# Editing a minibinder against a Bacteroidota sigma-70 factor

A glutamate stood out at the binding site, placing a negative charge beside a stretch of aromatic and aliphatic side chains. It belonged to the target, a DNA-directed RNA polymerase sigma-70 factor from Bacteroidota, possibly represented here by just one domain.

Target sequence: MGDSEVIKMYLKYQSEQCFSLLYNRYVKKVYAKCISILKEESLARDATQEIFLKIFLNLIRFEEKARFSTWVYAITYNYCIDFLRRSKKAVELFSDDFDKITDIEDEVSDEVLLNMEIGQLKSVLDSLALGDRLMLLMKYQDDLSIKEISLIVSKSESAVKMQLKRAKAKAQKNRMILEENEKKSK

Starting minibinder, 94 residues: MTLEELIEELLRLYRRAAAGRLSVDDFRRRARRVLRRAEDAVARHKAAAVVFMILQVLRLEERGGRGDGDDAEFRREYRARRRALEAVLRLARQ

The two are predicted to dock like this:
Amino acid sequence: MGDSEVIKMYLKYQSEQCFSLLYNRYVKKVYAKCISILKEESLARDATQEIFLKIFLNLIRFEEKARFSTWVYAITYNYCIDFLRRSKKAVELFSDDFDKITDIEDEVSDEVLLNMEIGQLKSVLDSLALGDRLMLLMKYQDDLSIKEISLIVSKSESAVKMQLKRAKAKAQKNRMILEENEKKSK
Amino acid sequence: MTLEELIEELLRLYRRAAAGRLSVDDFRRRARRVLRRAEDAVARHKAAAVVFMILQVLRLEERGGRGDGDDAEFRREYRARRRALEAVLRLARQ
Repeated sequence: MGDSEVIKMYLKYQSEQCFSLLYNRYVKKVYAKCISILKEESLARDATQEIFLKIFLNLIRFEEKARFSTWVYAITYNYCIDFLRRSKKAVELFSDDFDKITDIEDEVSDEVLLNMEIGQLKSVLDSLALGDRLMLLMKYQDDLSIKEISLIVSKSESAVKMQLKRAKAKAQKNRMILEENEKKSK
Repeated sequence: MTLEELIEELLRLYRRAAAGRLSVDDFRRRARRVLRRAEDAVARHKAAAVVFMILQVLRLEERGGRGDGDDAEFRREYRARRRALEAVLRLARQ
């Protein structure tokens, strides 16, 4: 039974069993994102439960214009990034002030990311600063729109587009460096 | 029943179940009847979120009674679910 069908049943009957199905389907995925961002298990456990509270309190407002998974992950990113901001750890997370000089050549194609093997992509993403990694994950793994990302990171859509462009360029550069290092260490 | 009245009744049921005077299945059945008395769909929806969070706590407490309650992972999970239940009660009353 797909997410859309479960949500339609919930809207009709408001059964807690529908919450249980969606919770069990997503809890590990939400936790994995929380631990990746917050780094501490206790914080990630609390965040996971708070995120599902927000999901379920707002489920009747979910519009099927986007996939439910996209909506769940948007709430997840929003919660975790807000938490980092309140702790003053996120002040520089999505800064557009450090590097106002554009060194961007021609725009890097999204196909560079899509054509990487899974292991290569993981290594490249792990090599990026957290803010750049989250930008790429929000856009390309979790299908968040520029507008949704803009609201989550509290930046203009123009700034989000520029950071995505820079994050893609850094990912391609790091991929080339990793490939060169592998050739040298054969 | 208003949302506040629903919450008060659900908490009475929860306290009975936590004390062992009501099974988790009996809590669920009685909670479902309480939800049908909601004054509107918004109150029912918010109360359903409360029921879900109570069930998350009760089901974990039931496993703890079967000898699963001593490991550190269980205790951390229990505390997180307890905090989420307290949060939903605060948010529902706003």

All structures and outcomes below were computed from models of the interface, not measured.

At the start, binder helix 3 lay against target E16, the glutamate in question, and nonpolar target residues including F19, L53, F56, L57 and I60. Helix 4 ran from target R45 and D46 to target L53 and L57. Each candidate was built on the best design so far, called the incumbent. Residues not marked as the target's belong to the binder.

## Candidate 1: F52→M

In the computational screen, F52→M was predicted to strengthen binding greatly. On helix 3, the phenylalanine had touched target F19, S20, Y23 and F56. Methionine kept target F19 and exchanged the rest for target Y10, Q14 and E16, suggesting that a flexible chain could settle where a rigid ring could not.

Nearby, A48 replaced R44 against target Q14, H45 moved from target Y10 to target L11, and K46 approached the like charge of target R61. This candidate became the incumbent.

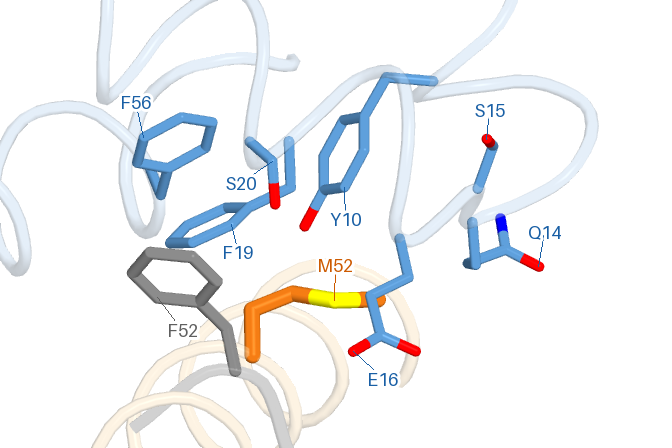
F52→M near target Y10, Q14, E16 and F19, with the old side chain gray, the new one orange and target residues blue. Each close-up shows one of several predicted models, with close polar atoms joined by dashes; the description keeps to bonds found in a majority of the models.

## Candidate 2: A80→K

Given A80→K, the model expected diminished binding. The helix 4 alanine had rested against target R45. Lysine kept that contact but set one positive charge beside another, a plausible cause of the decline. R81 also lost its hydrogen bond to target Y23. The edit was dropped.

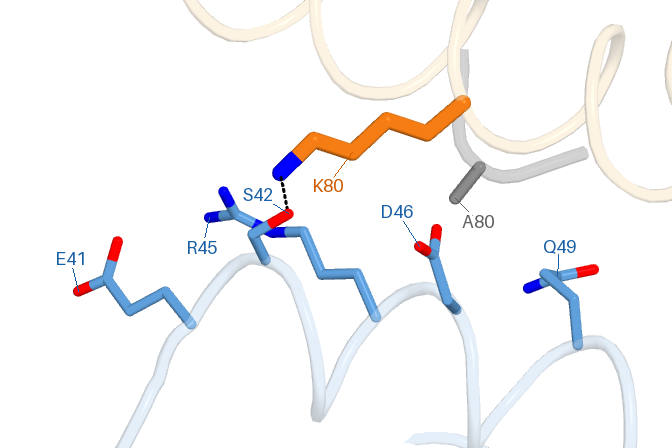
A80→K beside target R45, D46 and Q49.

## Candidate 3: K46→H and R83→K

The variant carrying K46→H and R83→K was modelled as binding less tightly than the incumbent. On helix 3, histidine stayed against target L57 and removed the charge pairing with target R61. On helix 4, lysine preserved the salt bridge to target D46. Neither change looked harmful, and apart from the loss of R81's hydrogen bond to target Y23, the contacts offered little explanation. Neither edit was kept.

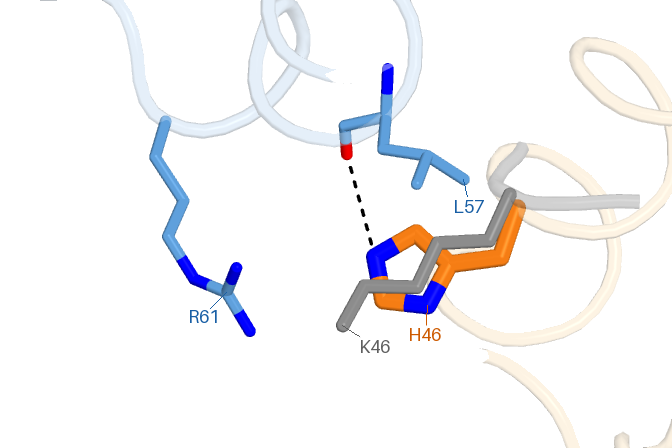
K46→H with target L57 and R61.

## Candidate 4: Q56→Y

Within the binder, Q56→Y decreased predicted affinity. The helix 3 glutamine had leaned on target F19, and tyrosine reached target Y23 as well. The added aromatic contact did not account for the result, and glutamine stayed.

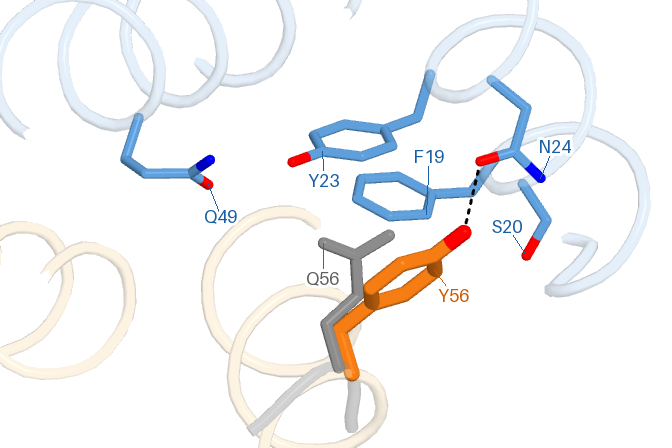
Q56→Y near target F19 and Y23.

## Candidate 5: H45→W

Once H45→W was made, the binder was expected to grip far more loosely than the incumbent. Tryptophan retained this helix 3 position's contacts with target L11 and I60 and added a hydrogen bond to the backbone of target L11. On helix 4, however, R76 stopped packing against target R45 and R81 lost its bond to target Y23. The larger ring may have disturbed how the binder sat. It was rejected.

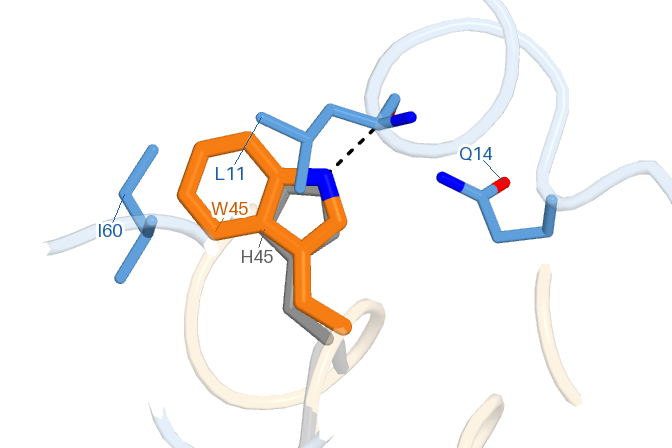
H45→W among target L11, Q14 and I60.

## Candidate 6: M52→V

The screen predicted that M52→V would weaken binding sharply. Valine still met target E16 and F19 but no longer reached target Y10 or Q14. Being nonpolar was apparently not enough: valine is short, and its branching near the backbone suits a helix less well. Methionine was retained.

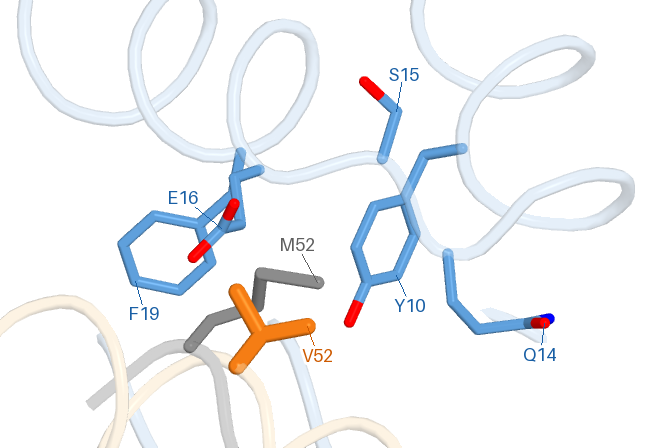
M52→V facing target Y10, Q14, E16 and F19.

## Candidate 7: K46→R and A49→M

With K46→R and A49→M, both on helix 3, the model anticipated weaker binding. Arginine added hydrogen bonds to target N58 and the backbone of target L57, but remained near the positive target R61. Methionine extended alanine's contacts with target F56 and L57 to target L53.

The binder shifted, gaining a salt bridge from R90 to target E50 while R28 and L55 lost their hold on target E16 and M52 left target Y10. Those losses may have outweighed the gains. The pair was set aside.

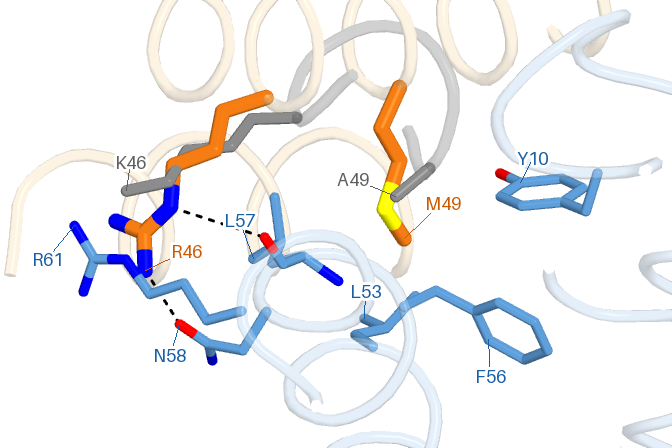
A49→M and K46→R near target L53, F56, L57, N58 and R61.

## Candidate 8: R28→V and R59→N

Taken as a pair, R28→V and R59→N gave a variant predicted to bind much less tightly. R28, on helix 2, had formed a salt bridge with target E16, while R59, on helix 3, had only grazed target S20. The edited binder could not be placed reliably. Removing positive charge near the glutamate was a likely cause, though neither edit was tested alone. Both arginines stayed.

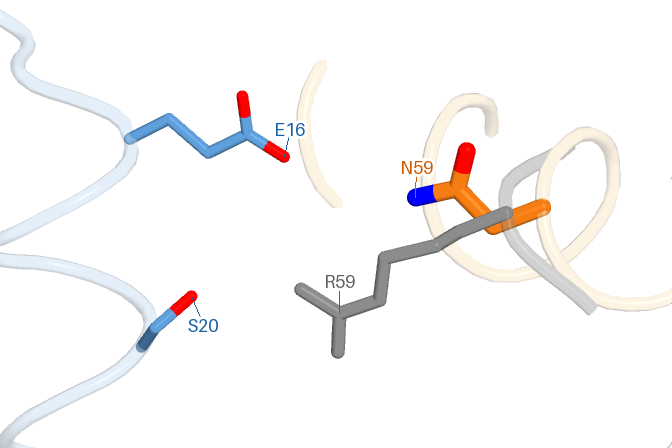
R59→N with target E16 and S20.

## Candidate 9: M52→D

The M52→D change cut the binder's computed affinity severely. Methionine had nestled among target Y10, Q14, E16 and F19, whereas aspartate yielded no dependable complex. A short carboxylate would probably be costly to bury there and be repelled by target E16. The incumbent stood.

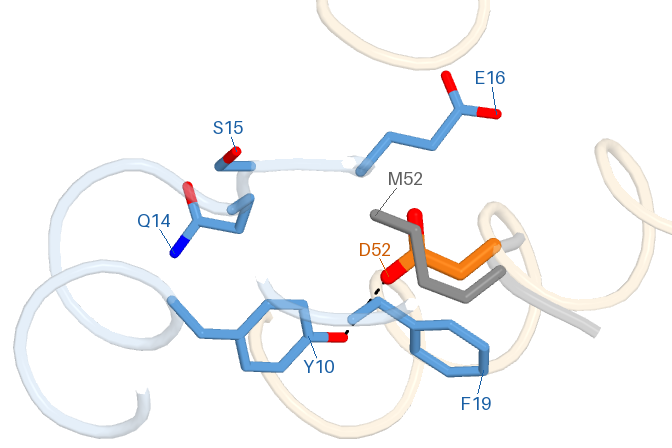
M52→D near target Y10, Q14, E16 and F19.

## Candidate 10: L55→Y and V88→I

After L55→Y and V88→I, the modelled grip was far looser than the incumbent's. Position 55 on helix 3 still touched target E16, and position 88 on helix 4 still touched target L53. Both side chains had grown, so crowding was possible, but the unchanged contacts left the drop unexplained. Both edits were discarded.

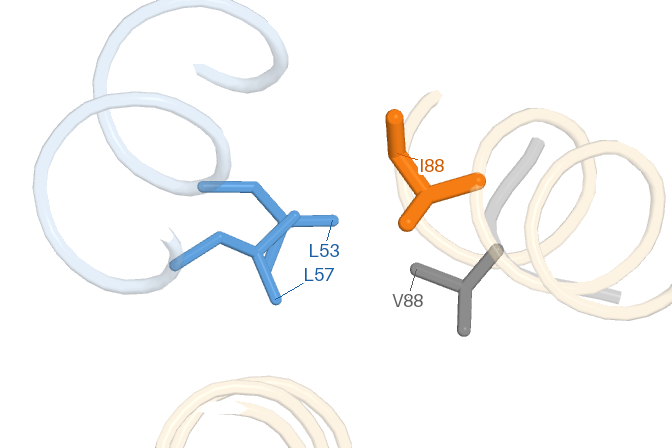
V88→I beside target L53 and L57.

## Candidate 11: R44→G and M53→R

In the screen, R44→G with M53→R was predicted to weaken binding greatly. On helix 3, R44 had merely brushed target Q14, while M53 had lain against target L53. No trustworthy bound arrangement emerged afterward. Glycine could have destabilized the helix, arginine could have forced a charge against a nonpolar surface, or both. Neither was carried forward.

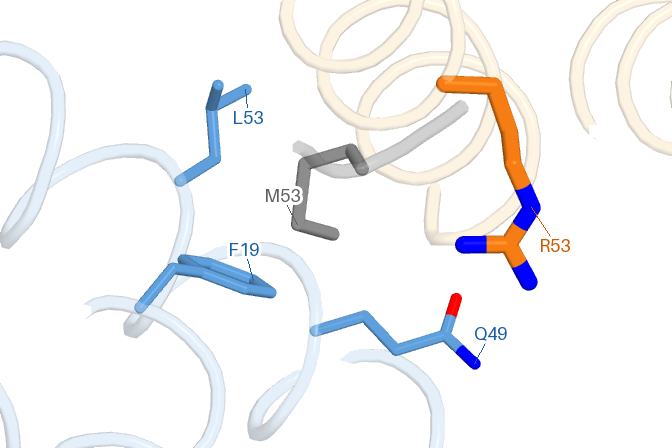
M53→R near target F19, Q49 and L53.

## Candidate 12: H45→Q and A49→V

Given H45→Q and A49→V, the model expected improved binding. Glutamine kept the contacts with target L11 and I60 and hydrogen-bonded to the backbone of target L11, as tryptophan had, but with much less bulk. Valine stayed against target F56 and L57, perhaps filling the space better than alanine without methionine's length.

Elsewhere, R28 packed against target E16, M53 reached target F19 and R90 formed a salt bridge with target E50. Contact lapsed between M52 and target Y10, Q56 and target F19, and A80 and target R45. The benefit could not be assigned to either edit, and both joined M52 in the new incumbent.

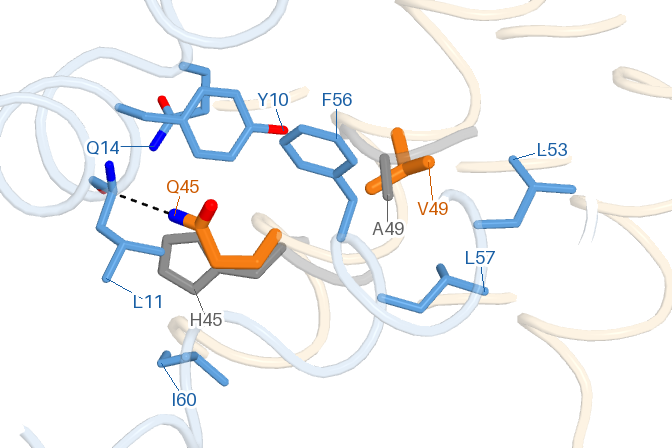
H45→Q and A49→V with target L11, F56, L57 and I60.

## Candidate 13: V49→W and V88→W

The variant with V49→W and V88→W was predicted to bind far less tightly than the incumbent. V49 had sat against target F56 and L57, and V88 against target L53 and L57. With the tryptophans, the model found no convincing placement, probably because such large rings overfilled this closely packed area. Both valines remained.

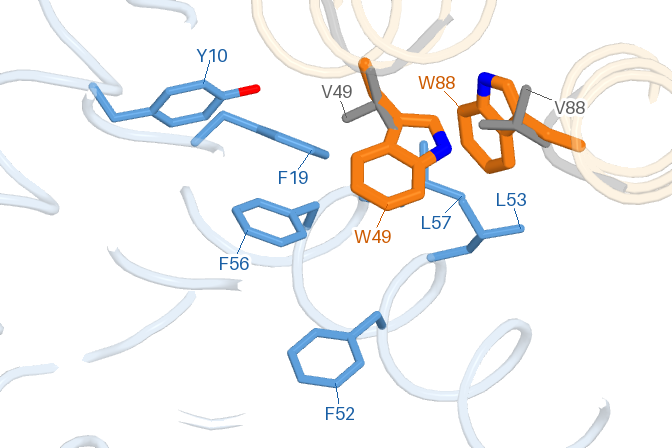
V49→W and V88→W laid onto the earlier design's pose, near target L53, F56 and L57.

## Candidate 14: K46→F and R90→H

Within the binder, K46→F and R90→H lowered predicted affinity steeply. Phenylalanine kept target L57 and ended the like-charge pairing with target R61. On helix 4, however, histidine lost arginine's salt bridge to target E50 and found no lasting partner. L91 also left target L53 and L57, and R28 stopped packing against target E16. A new bridge from R83 to target D46 apparently did not compensate. The pair was dropped.

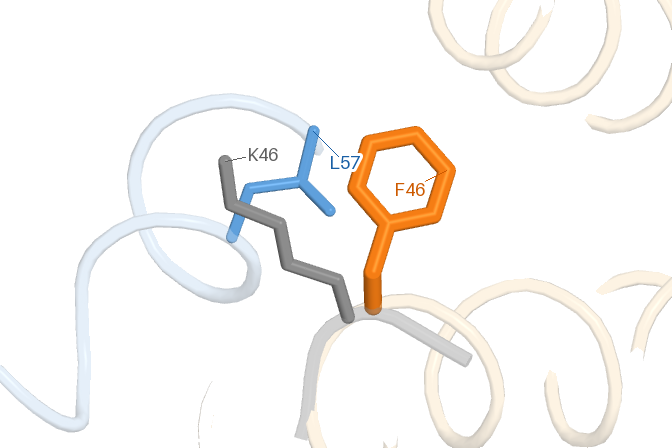
K46→F beside target L57.

## Candidate 15: A48→T

Once A48→T was made, the binder was expected to hold the target more loosely. This helix 3 alanine had touched target Q14, and threonine added target Y10. Nearby Q45 lost target I60 and switched its backbone partner from target L11 to target F56, so the extra bulk may have displaced a useful neighbor. Alanine was kept.

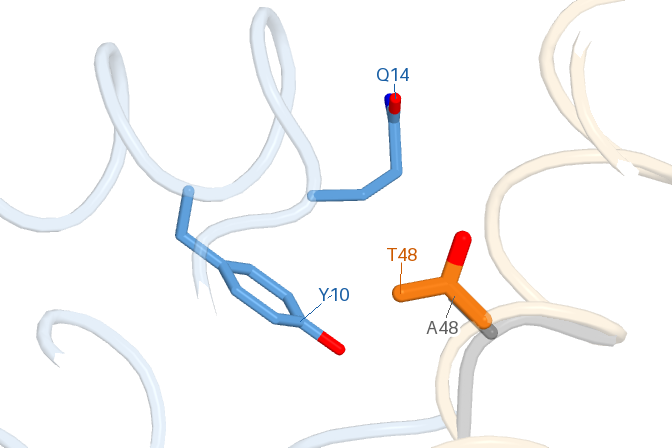
A48→T with target Y10 and Q14.

## Candidate 16: R28→E and V88→I

The screen predicted much weaker binding for R28→E with V88→I. Glutamate replaced the salt bridge to target E16 with a close pair of negative charges, although R32 gained hydrogen bonds to the backbone of target Y13 and Q14. Isoleucine kept valine's contacts with target L53 and L57. Repulsion was the readiest explanation, but V88→I had also featured in candidate 10 and could have contributed. Neither edit was adopted.

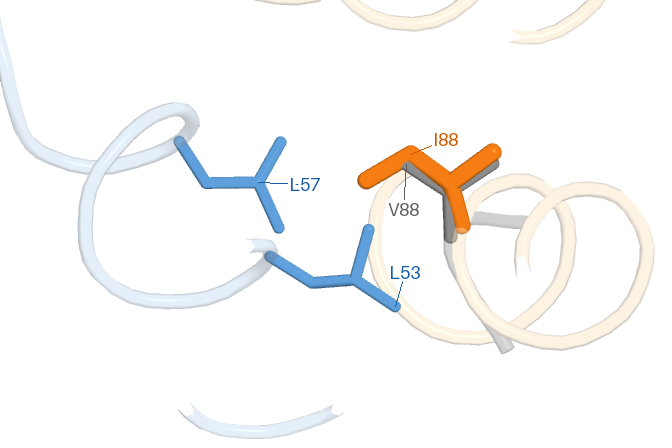
V88→I near target L53 and L57.

## The resulting design

Candidate 12 was the best overall. It carried F52→M, H45→Q and A49→V and was predicted to bind far better than the start.

Final sequence: MTLEELIEELLRLYRRAAAGRLSVDDFRRRARRVLRRAEDAVARQKAAVVVMMILQVLRLEERGGRGDGDDAEFRREYRARRRALEAVLRLARQ

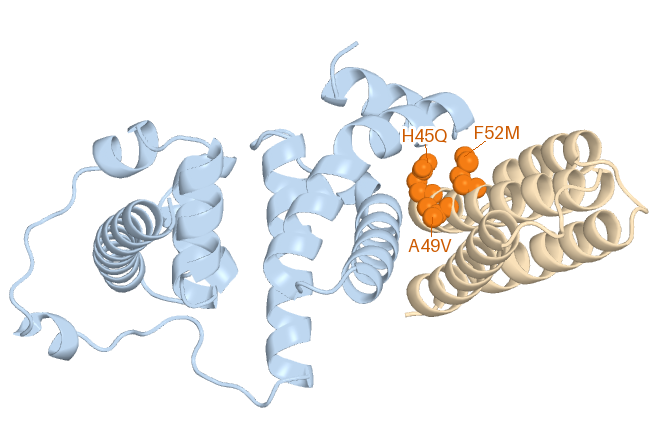
The whole final complex, with the target pale blue, the binder pale orange and the side chains changed from the start as orange spheres.

## What the target wanted from a binder

The predictions favored moderately sized nonpolar side chains on helices 3 and 4, with V49, M53, V88 and L91 together covering target F19, L53, F56 and L57. The clearest single preference was at position 52, beside target E16 and F19, where flexible methionine outperformed phenylalanine, valine and aspartate. Nearby, the best model had a slender hydrogen-bonding Q45 at target L11 and a small A48 at target Q14.

Around that core, the predictions favored complementary charge: R28 and R59 at target E16, and R90 at target E50, although these were only edited in pairs. They disfavored acids near target E16, lysine beside target R45, and large rings at positions 45 and 56 or at 49 and 88 together. Added contacts often accompanied weaker predicted binding, so an edit was best judged by its effect on the whole interface.